# Substitutions in a minibinder against a cupin barrel protein

The target is a Cupin 2 conserved barrel domain-containing protein from Actinomycetes.

Target sequence: MARTGGRDVLVQKVVIDAGGSSGWHHHPGMVIVAVQSGSVTVWDSDCSREQYGPGLPNGSVFVEHGDEPGLVTSTAGATLYATFVAPSSDPPVFRIEDNPQPCP

Starting binder, 82 residues: DDDAFDALLDRTIAEMAAHARRLLDDPDIRFRLLVAGKNVRVGPGEKARVELESDDVVVVADIEESPDGNSILVRLDRRRRR

Here is the predicted structure of the unmutated complex.
């Protein structure tokens, strides 16, 4: 944070098929994700995990703060709306691939 | 000056995230952007540019919707007033 330069913001509909995953990655900035339907499991590189979706105890909205590898999986599938924030770049960058982690 | 720019960015981002949440109620609604209190609308494959003024700061928002209509990219940067 703390930069006063430009920002790139992406609002994106994301569909994860049943049994699908995002692959391990991180973001150059914050991401706010709303789960419209279905559910997801969000994994951290230390293999901790939380589930999100309509009607679930953690709710349907989660935030990723960037710089740490994360993975999103869905057993039954999910539709998400994600808002990505990043420092401006040319071309814009919202996703940085990471090596596979030991989990799931 | 820098505080005003950061505040406008934070407000714009919060408004865009709130818009994404409202799609939970009606998934057939096209994205509408609320940028610094202004409704901004583009269609698939279309681009727009909006200038926003707050105090002594001018922010340029370059907006484009992907051809498949599944994403909206907003590029925000500062412009100096003459």
């Amino acid at each position: 944070m703390a930069r006063t330069g430009g920002r790139d913001v992406l609002v994106q509909k994301v569909v994860i098929d049943a049994g699908g995953s995002s692959g391990w990655h991180h973001h150059p900035g914050m991401v706010i994700v709303a789960v419209q339907s279905g559910s997801v499991t969000v994994w951290d590189s230390d293999c901790s995990r939380e589930q999100y979706g309509p009607g679930l105890p953690n709710g349907s909205v989660f935030v990723e703060h960037g710089d740490e590898p994360g993975l999103v999986t869905s057993t039954a599938g999910a539709t998400l709306y994600a808002t990505f924030v990043a420092p401006s770049s040319d071309p814009p960058v919202f996703r940085i691939e990471d090596n596979p982690q030991p989990c799931p | 000056d820098d505080d005003a720019f950061d505040a406008l960015l934070d407000r714009t981002i919060a408004e865009m995230a709130a818009h994404a949440r409202r799609l939970l109620d009606d998934p057939d609604i096209r994205f509408r952007l609320l940028v610094a209190g202004k409704n901004v609308r583009v269609g698939p494959g279309e681009k727009a540019r909006v200038e926003l003024e707050s105090d002594d700061v001018v922010v340029v928002a370059d907006i484009e919707e992907s051809p498949d209509g599944n994403s909206i990219l907003v590029r925000l940067d500062r412009r100096r007033r003459r």

All structures and outcomes here are predicted by computation; none is measured in an experiment.

## 1. p.Arg78Leu

I'd call p.Arg78Leu a heavy loss for predicted binding against the parent, meaning the best design so far, here the starting binder. Arg78, on binder strand 5, has no steady target contact, yet with hydrophobic leucine in its place the complex cannot be modelled reliably. The contacts do not explain why.

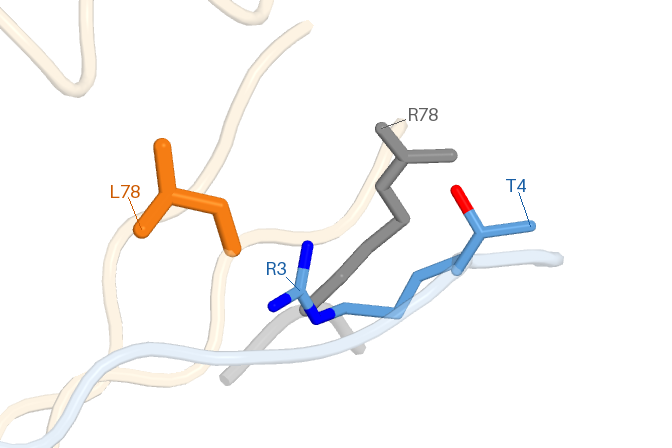
Binder p.Arg78Leu near target Arg3 and Thr4, with the old side chain gray, the new one orange and target residues blue. Throughout, dashed lines are the polar contacts of just the one model drawn; the discussion ignores those that don't recur across predictions.

## 2. p.Leu76Lys

The predicted verdict on p.Leu76Lys is strongly destabilizing for binding. In the parent, Leu76 on strand 5 forms a backbone hydrogen bond with target Arg7; the mutant has no dependable binding pose. Lysine has the same backbone groups, so the trouble presumably lies in exchanging a hydrophobic side chain for a polar one.

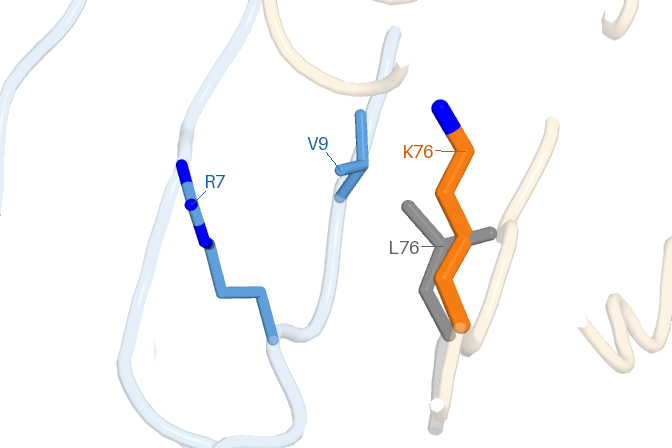
Binder p.Leu76Lys with target Arg7 and Val9.

## 3. p.Ala20Ile

Relative to the parent, p.Ala20Ile makes the predicted interaction weaker. Ala20, on binder helix 1, only grazes target Val11, Tyr81 and Thr83. Isoleucine presses against these and Ala82 as well. More contact is not necessarily a better fit: the branched side chain may crowd a space suited to a methyl group.

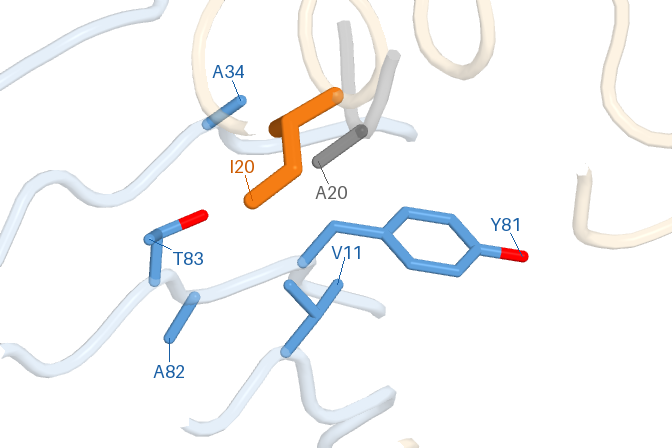
Binder p.Ala20Ile with target Val11, Ala34, Tyr81, Ala82 and Thr83.

## 4. p.Ile13His

Introduced into the parent, p.Ile13His produces a large loss in predicted binding. Ile13, on helix 1, rests against target Val9 and Val85, whereas the histidine mutant cannot be placed with confidence. A polar ring is probably a poor partner for these hydrophobic valines.

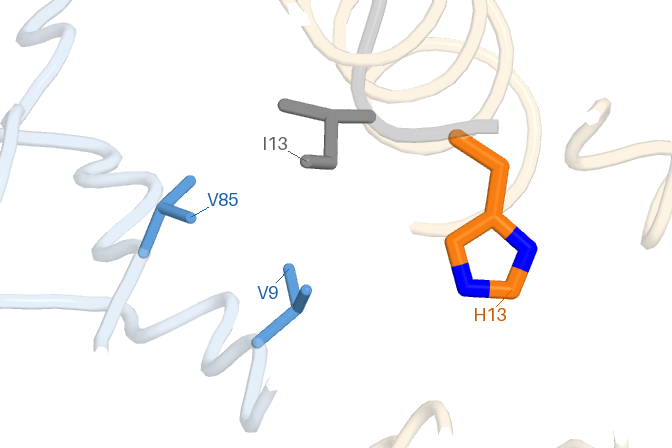
Binder p.Ile13His, laid onto the parent's pose, with target Val9 and Val85.

## 5. p.Leu76His

Mutant p.Leu76His shows a steep drop in predicted affinity. As with lysine, no reliable pose remains to show leucine's backbone bond to target Arg7. Two differently shaped polar replacements give the same result, suggesting that this position needs hydrophobic character.

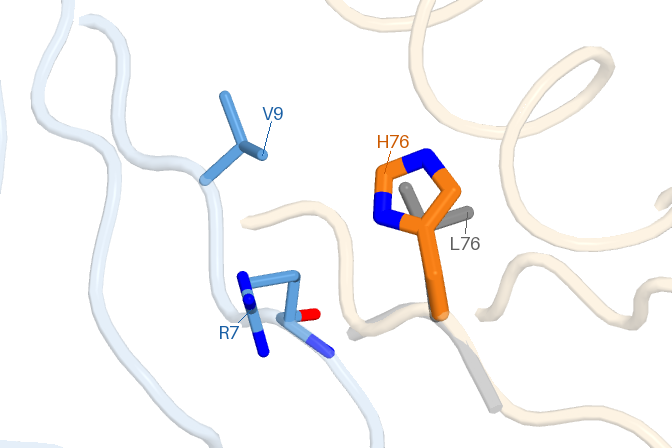
Binder p.Leu76His with target Arg7 and Val9.

## 6. p.Ile72Leu

I'd call p.Ile72Leu neutral for predicted binding. Both residues, on strand 5, make the same backbone hydrogen bond with target Val11. Moving the branch point preserves size and hydrophobicity, which appears to be enough. The parent keeps isoleucine.

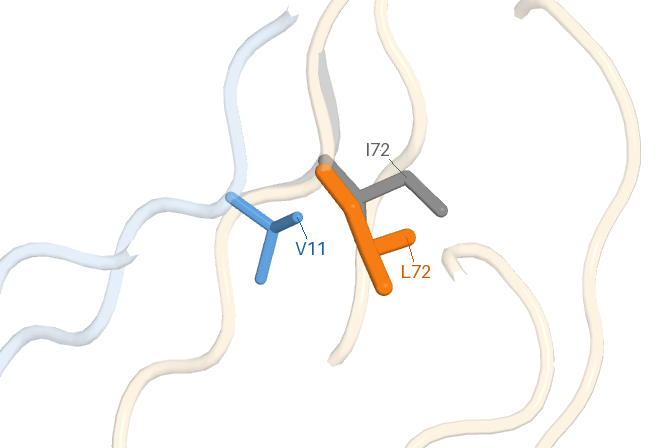
Binder p.Ile72Leu with target Val11.

## 7. p.Val74Gln

For p.Val74Gln, the computed verdict is severely destabilizing for binding. Val74, on strand 5, pairs its backbone with target Val9, but with glutamine the binder's placement becomes uncertain. Valine favors strands and suits hydrophobic neighbors; a longer, polar side chain plausibly undermines the pairing.

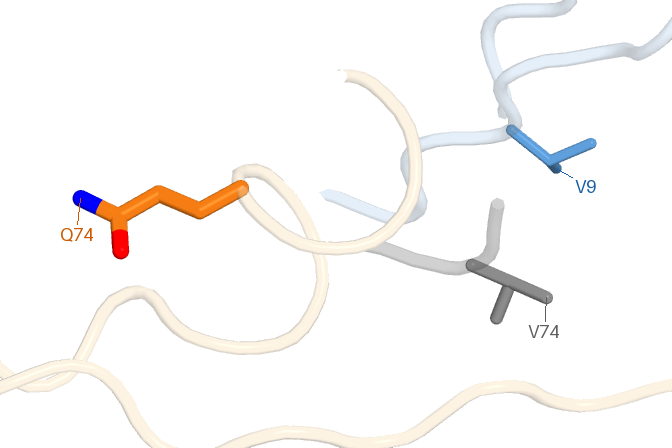
Binder p.Val74Gln, laid onto the parent's pose, with target Val9.

## 8. p.Ile13Asp

Compared with the parent, p.Ile13Asp makes the modelled interaction much weaker. Isoleucine's contacts with target Val9 and Val85 again give way to an unreliable pose. Burying a carboxylate against valines is costly, and together with histidine this points to a need for a nonpolar side chain.

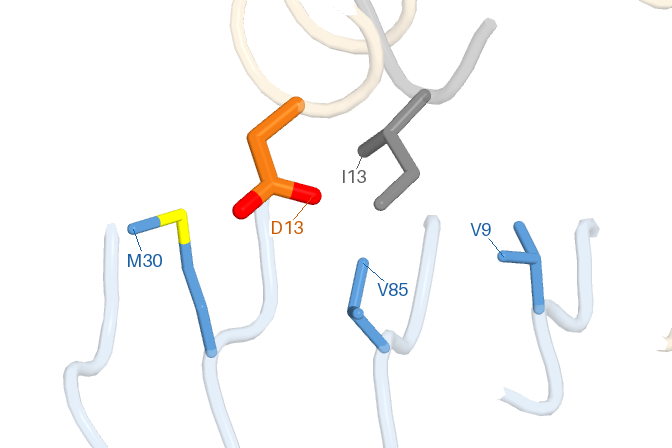
Binder p.Ile13Asp with target Val9, Met30 and Val85.

## 9. p.Arg75Phe

Placed in the parent, p.Arg75Phe produces no appreciable change in predicted binding. Arg75, on strand 5, forms a salt bridge with target Asp8, hydrogen-bonds to the Ser89 backbone and touches Pro92. Phenylalanine gives up the polar bonds but lies against Asp8 and Pro92, while binder Ile13 and Leu73 gain contact with target Arg7 and Leu10, respectively. Packing may compensate for the lost bonds. The parent keeps arginine.

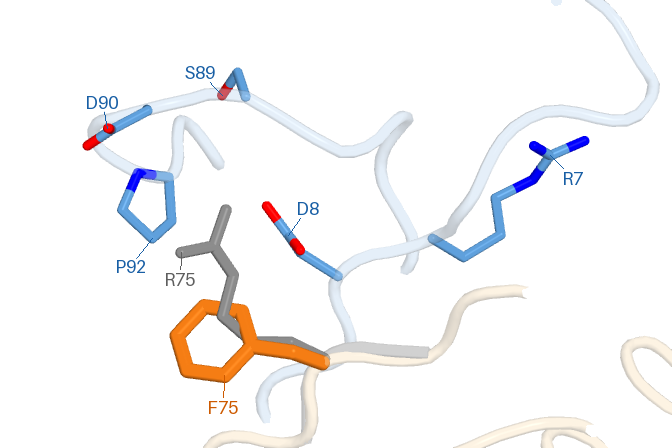
Binder p.Arg75Phe with target Arg7, Asp8, Ser89, Asp90 and Pro92.

## 10. p.Arg75Gly

Mutant p.Arg75Gly shows a loss in predicted affinity. Glycine merely brushes target Arg7 and Asp8, replacing neither arginine's polar bonds nor its contact with Pro92, although binder Leu73 again reaches target Leu10. The likely costs are the missing bulk and a more flexible strand.

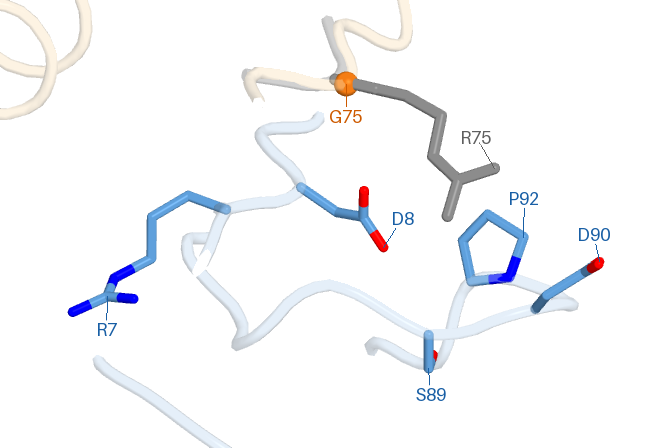
Binder p.Arg75Gly with target Arg7, Asp8, Ser89, Asp90 and Pro92.

## 11. p.Val35Leu

I'd call p.Val35Leu a big winner for predicted binding, and this mutant becomes the parent. Position 35, on binder strand 1, has no steady target contact before or after. Elsewhere, binder Arg21 gains contact with target Gln36 and Tyr81, and binder Leu24 with target Val11. Binder Leu23 and Phe31 both lose target Tyr81, and Phe31 also loses Val11. The larger side chain may act indirectly by reseating helix 1, though the contacts do not establish the cause.

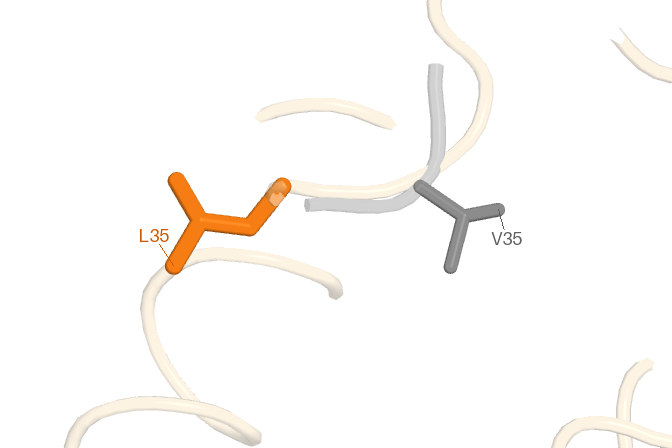
Binder p.Val35Leu, with the old binder laid onto the new pose and no target residue near enough to draw.

## 12. p.Ala17Asn

The predicted verdict on p.Ala17Asn is stabilizing for binding, so it joins p.Val35Leu in the parent. Ala17, on helix 1, touches target Ile32 and Thr83; asparagine retains only Ile32. Binder Phe5, Thr12 and Met16 newly meet target Arg7, Val9 and Leu10, respectively, while the binder's N-terminal end loses contacts with target Arg3 and Thr4. Asparagine makes no evident hydrogen bond to the target, so the benefit may come from a shift of the helix.

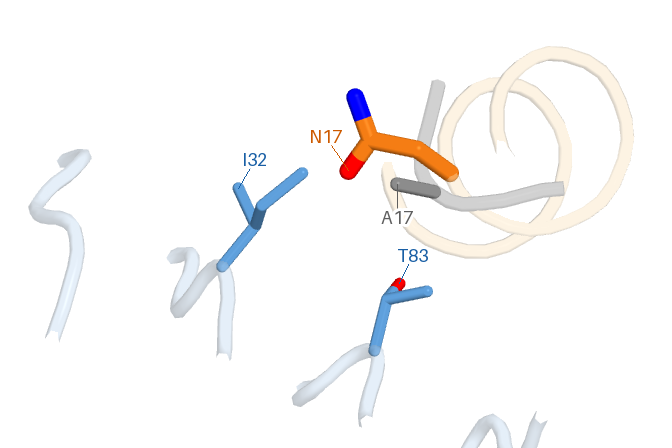
Binder p.Ala17Asn with target Ile32 and Thr83.

## 13. p.Arg75Gln

Relative to this new parent, p.Arg75Gln makes the predicted interaction far weaker. Glutamine still touches target Asp8, but a hydrogen bond replaces the salt bridge, and the bond to Ser89 disappears. Binder Leu73 gains target Pro92, while binder Thr12 and Ala20 lose target Val9 and Val11. Since phenylalanine is tolerated in the starting binder, charge alone is an unlikely explanation. Glutamine, like glycine, may offer neither arginine's reach and charge nor a ring's broad surface.

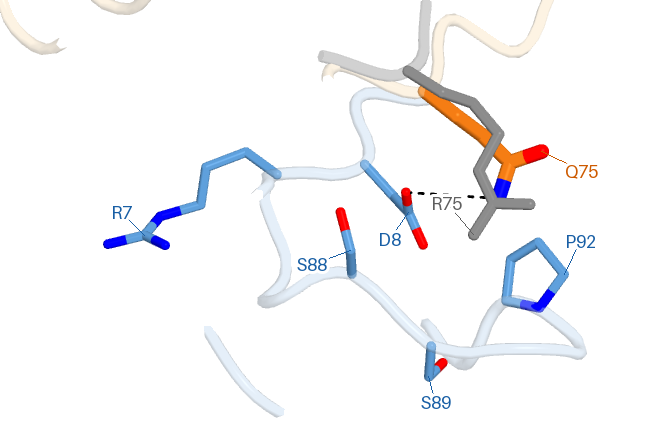
Binder p.Arg75Gln with target Arg7, Asp8, Ser88, Ser89 and Pro92.

## 14. p.Met16Phe

Introduced into the parent, p.Met16Phe produces a sharp loss in computed binding. Met16, on helix 1, lies along target Val9, Leu10 and Val11; phenylalanine misses Leu10. Binder Phe5, Thr12 and Arg75 also lose their packing against target Arg7, Val9 and Asp8, respectively. Flexible methionine probably follows this surface better than a rigid ring.

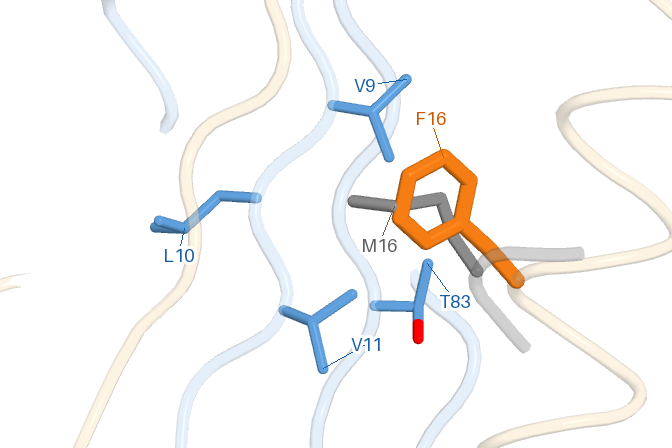
Binder p.Met16Phe with target Val9, Leu10, Val11 and Thr83.

## 15. p.Asn70Thr

Mutant p.Asn70Thr shows a large fall in expected affinity. Asn70, in the loop before strand 5, both packs against target Lys13 and shares a backbone hydrogen bond with it. Threonine keeps only the bond, while binder Phe5 picks up target Gly5. The lost packing may matter, and branched threonine may suit this loop's geometry less well.

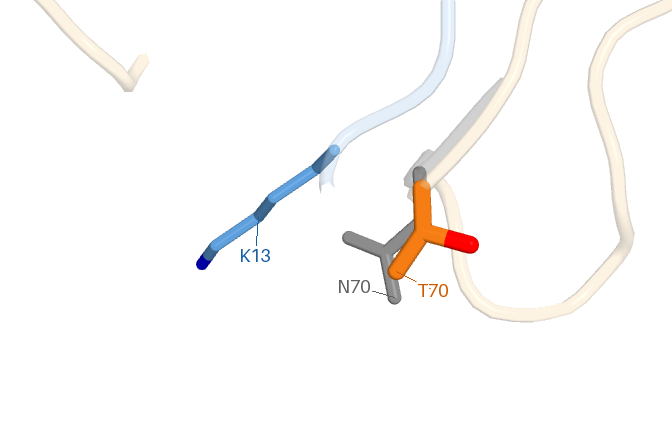
Binder p.Asn70Thr with target Lys13.

## 16. p.Arg79Gln

I'd call p.Arg79Gln a major setback for predicted binding. Neither side chain, on strand 5, contacts the target steadily. Yet binder Phe5 loses target Arg7, and binder Thr12 and Ile13 both lose target Val9. Why removing this charge loosens helix 1 is not clear from the contacts.

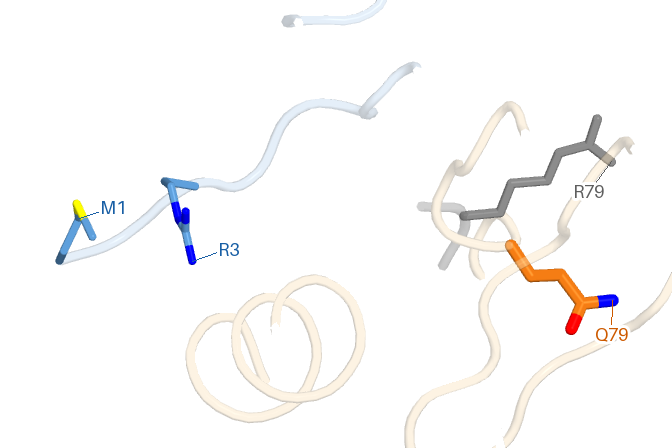
Binder p.Arg79Gln with target Met1 and Arg3.

## 17. p.Leu23Pro

For p.Leu23Pro, the modelled verdict is strongly destabilizing for binding. In the current parent, Leu23 on helix 1 rests against target Tyr81; proline hardly reaches it, and binder Leu24 loses target Ala34 and Gln36. New contacts do not compensate: binder Asn17 hydrogen-bonds to target Thr83, binder Ala20 meets target Tyr81, and binder Asp77 forms a salt bridge with target Arg3. Proline lacks a backbone NH and probably distorts the helix, besides losing leucine's fit.

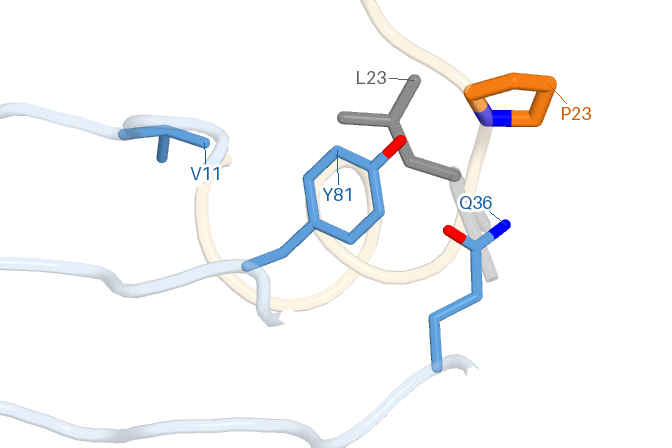
Binder p.Leu23Pro with target Val11, Gln36 and Tyr81.

## 18. p.Leu23Ile

Compared with the parent, p.Leu23Ile makes the predicted interaction much weaker. Both isomers touch target Tyr81, so the contacts offer no explanation. Isoleucine branches close to the backbone and suits helices less well than leucine; as with proline, local helix geometry may be at issue.

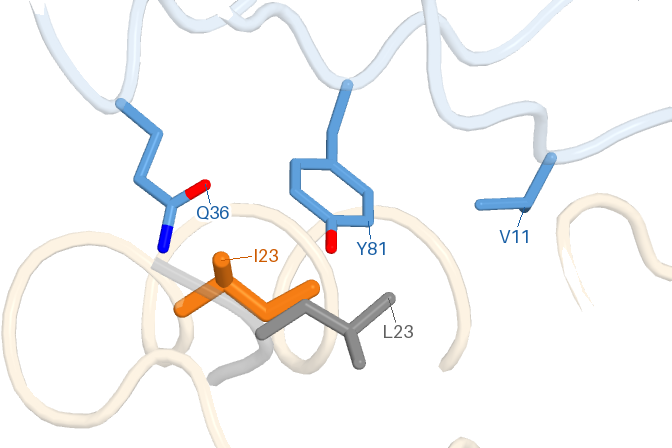
Binder p.Leu23Ile with target Val11, Gln36 and Tyr81.

## What this target wants from a binder

The best design is p.Ala17Asn/p.Val35Leu, predicted to bind far better than the starting binder, with a confidently modelled interface.

Final sequence: DDDAFDALLDRTIAEMNAHARRLLDDPDIRFRLLLAGKNVRVGPGEKARVELESDDVVVVADIEESPDGNSILVRLDRRRRR

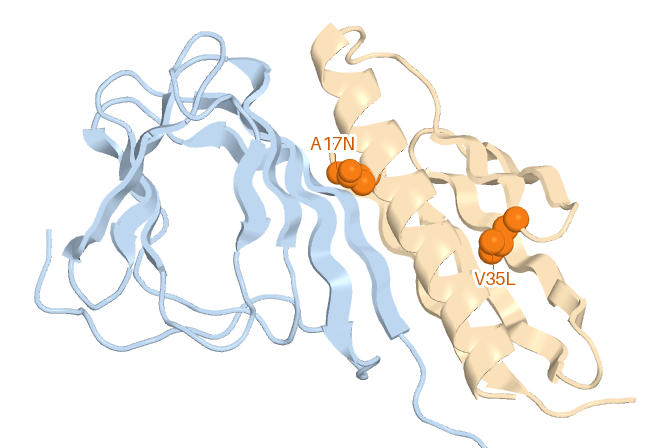
The final complex, with the target pale blue, the binder pale orange and the substituted side chains as orange spheres.

The predictions favor an edge-to-edge strand pairing, in which binder Asn70, Ile72, Val74 and Leu76 bond through their backbones to target Lys13, Val11, Val9 and Arg7. They favor asparagine at 70 and hydrophobic side chains at the other three, with leucine also acceptable at 72. Position 75, facing target Asp8, does best with arginine, or with phenylalanine in the starting binder.

Along helix 1, the predictions favor hydrophobic Ile13 against target Val9 and Val85, flexible Met16 along target Val9 to Val11, Asn17 beside target Ile32, small Ala20 at target Val11, and Leu23 against target Tyr81. Binder Leu24 extends this surface to target Ala34 and Gln36. Binder Leu35, Arg78 and Arg79 are also preferred despite lacking steady target contacts.

The predictions disfavor polar replacements at binder positions 13, 74 and 76, extra bulk at 16 and 20, proline or isoleucine at 23, threonine at 70, and glycine or glutamine at 75.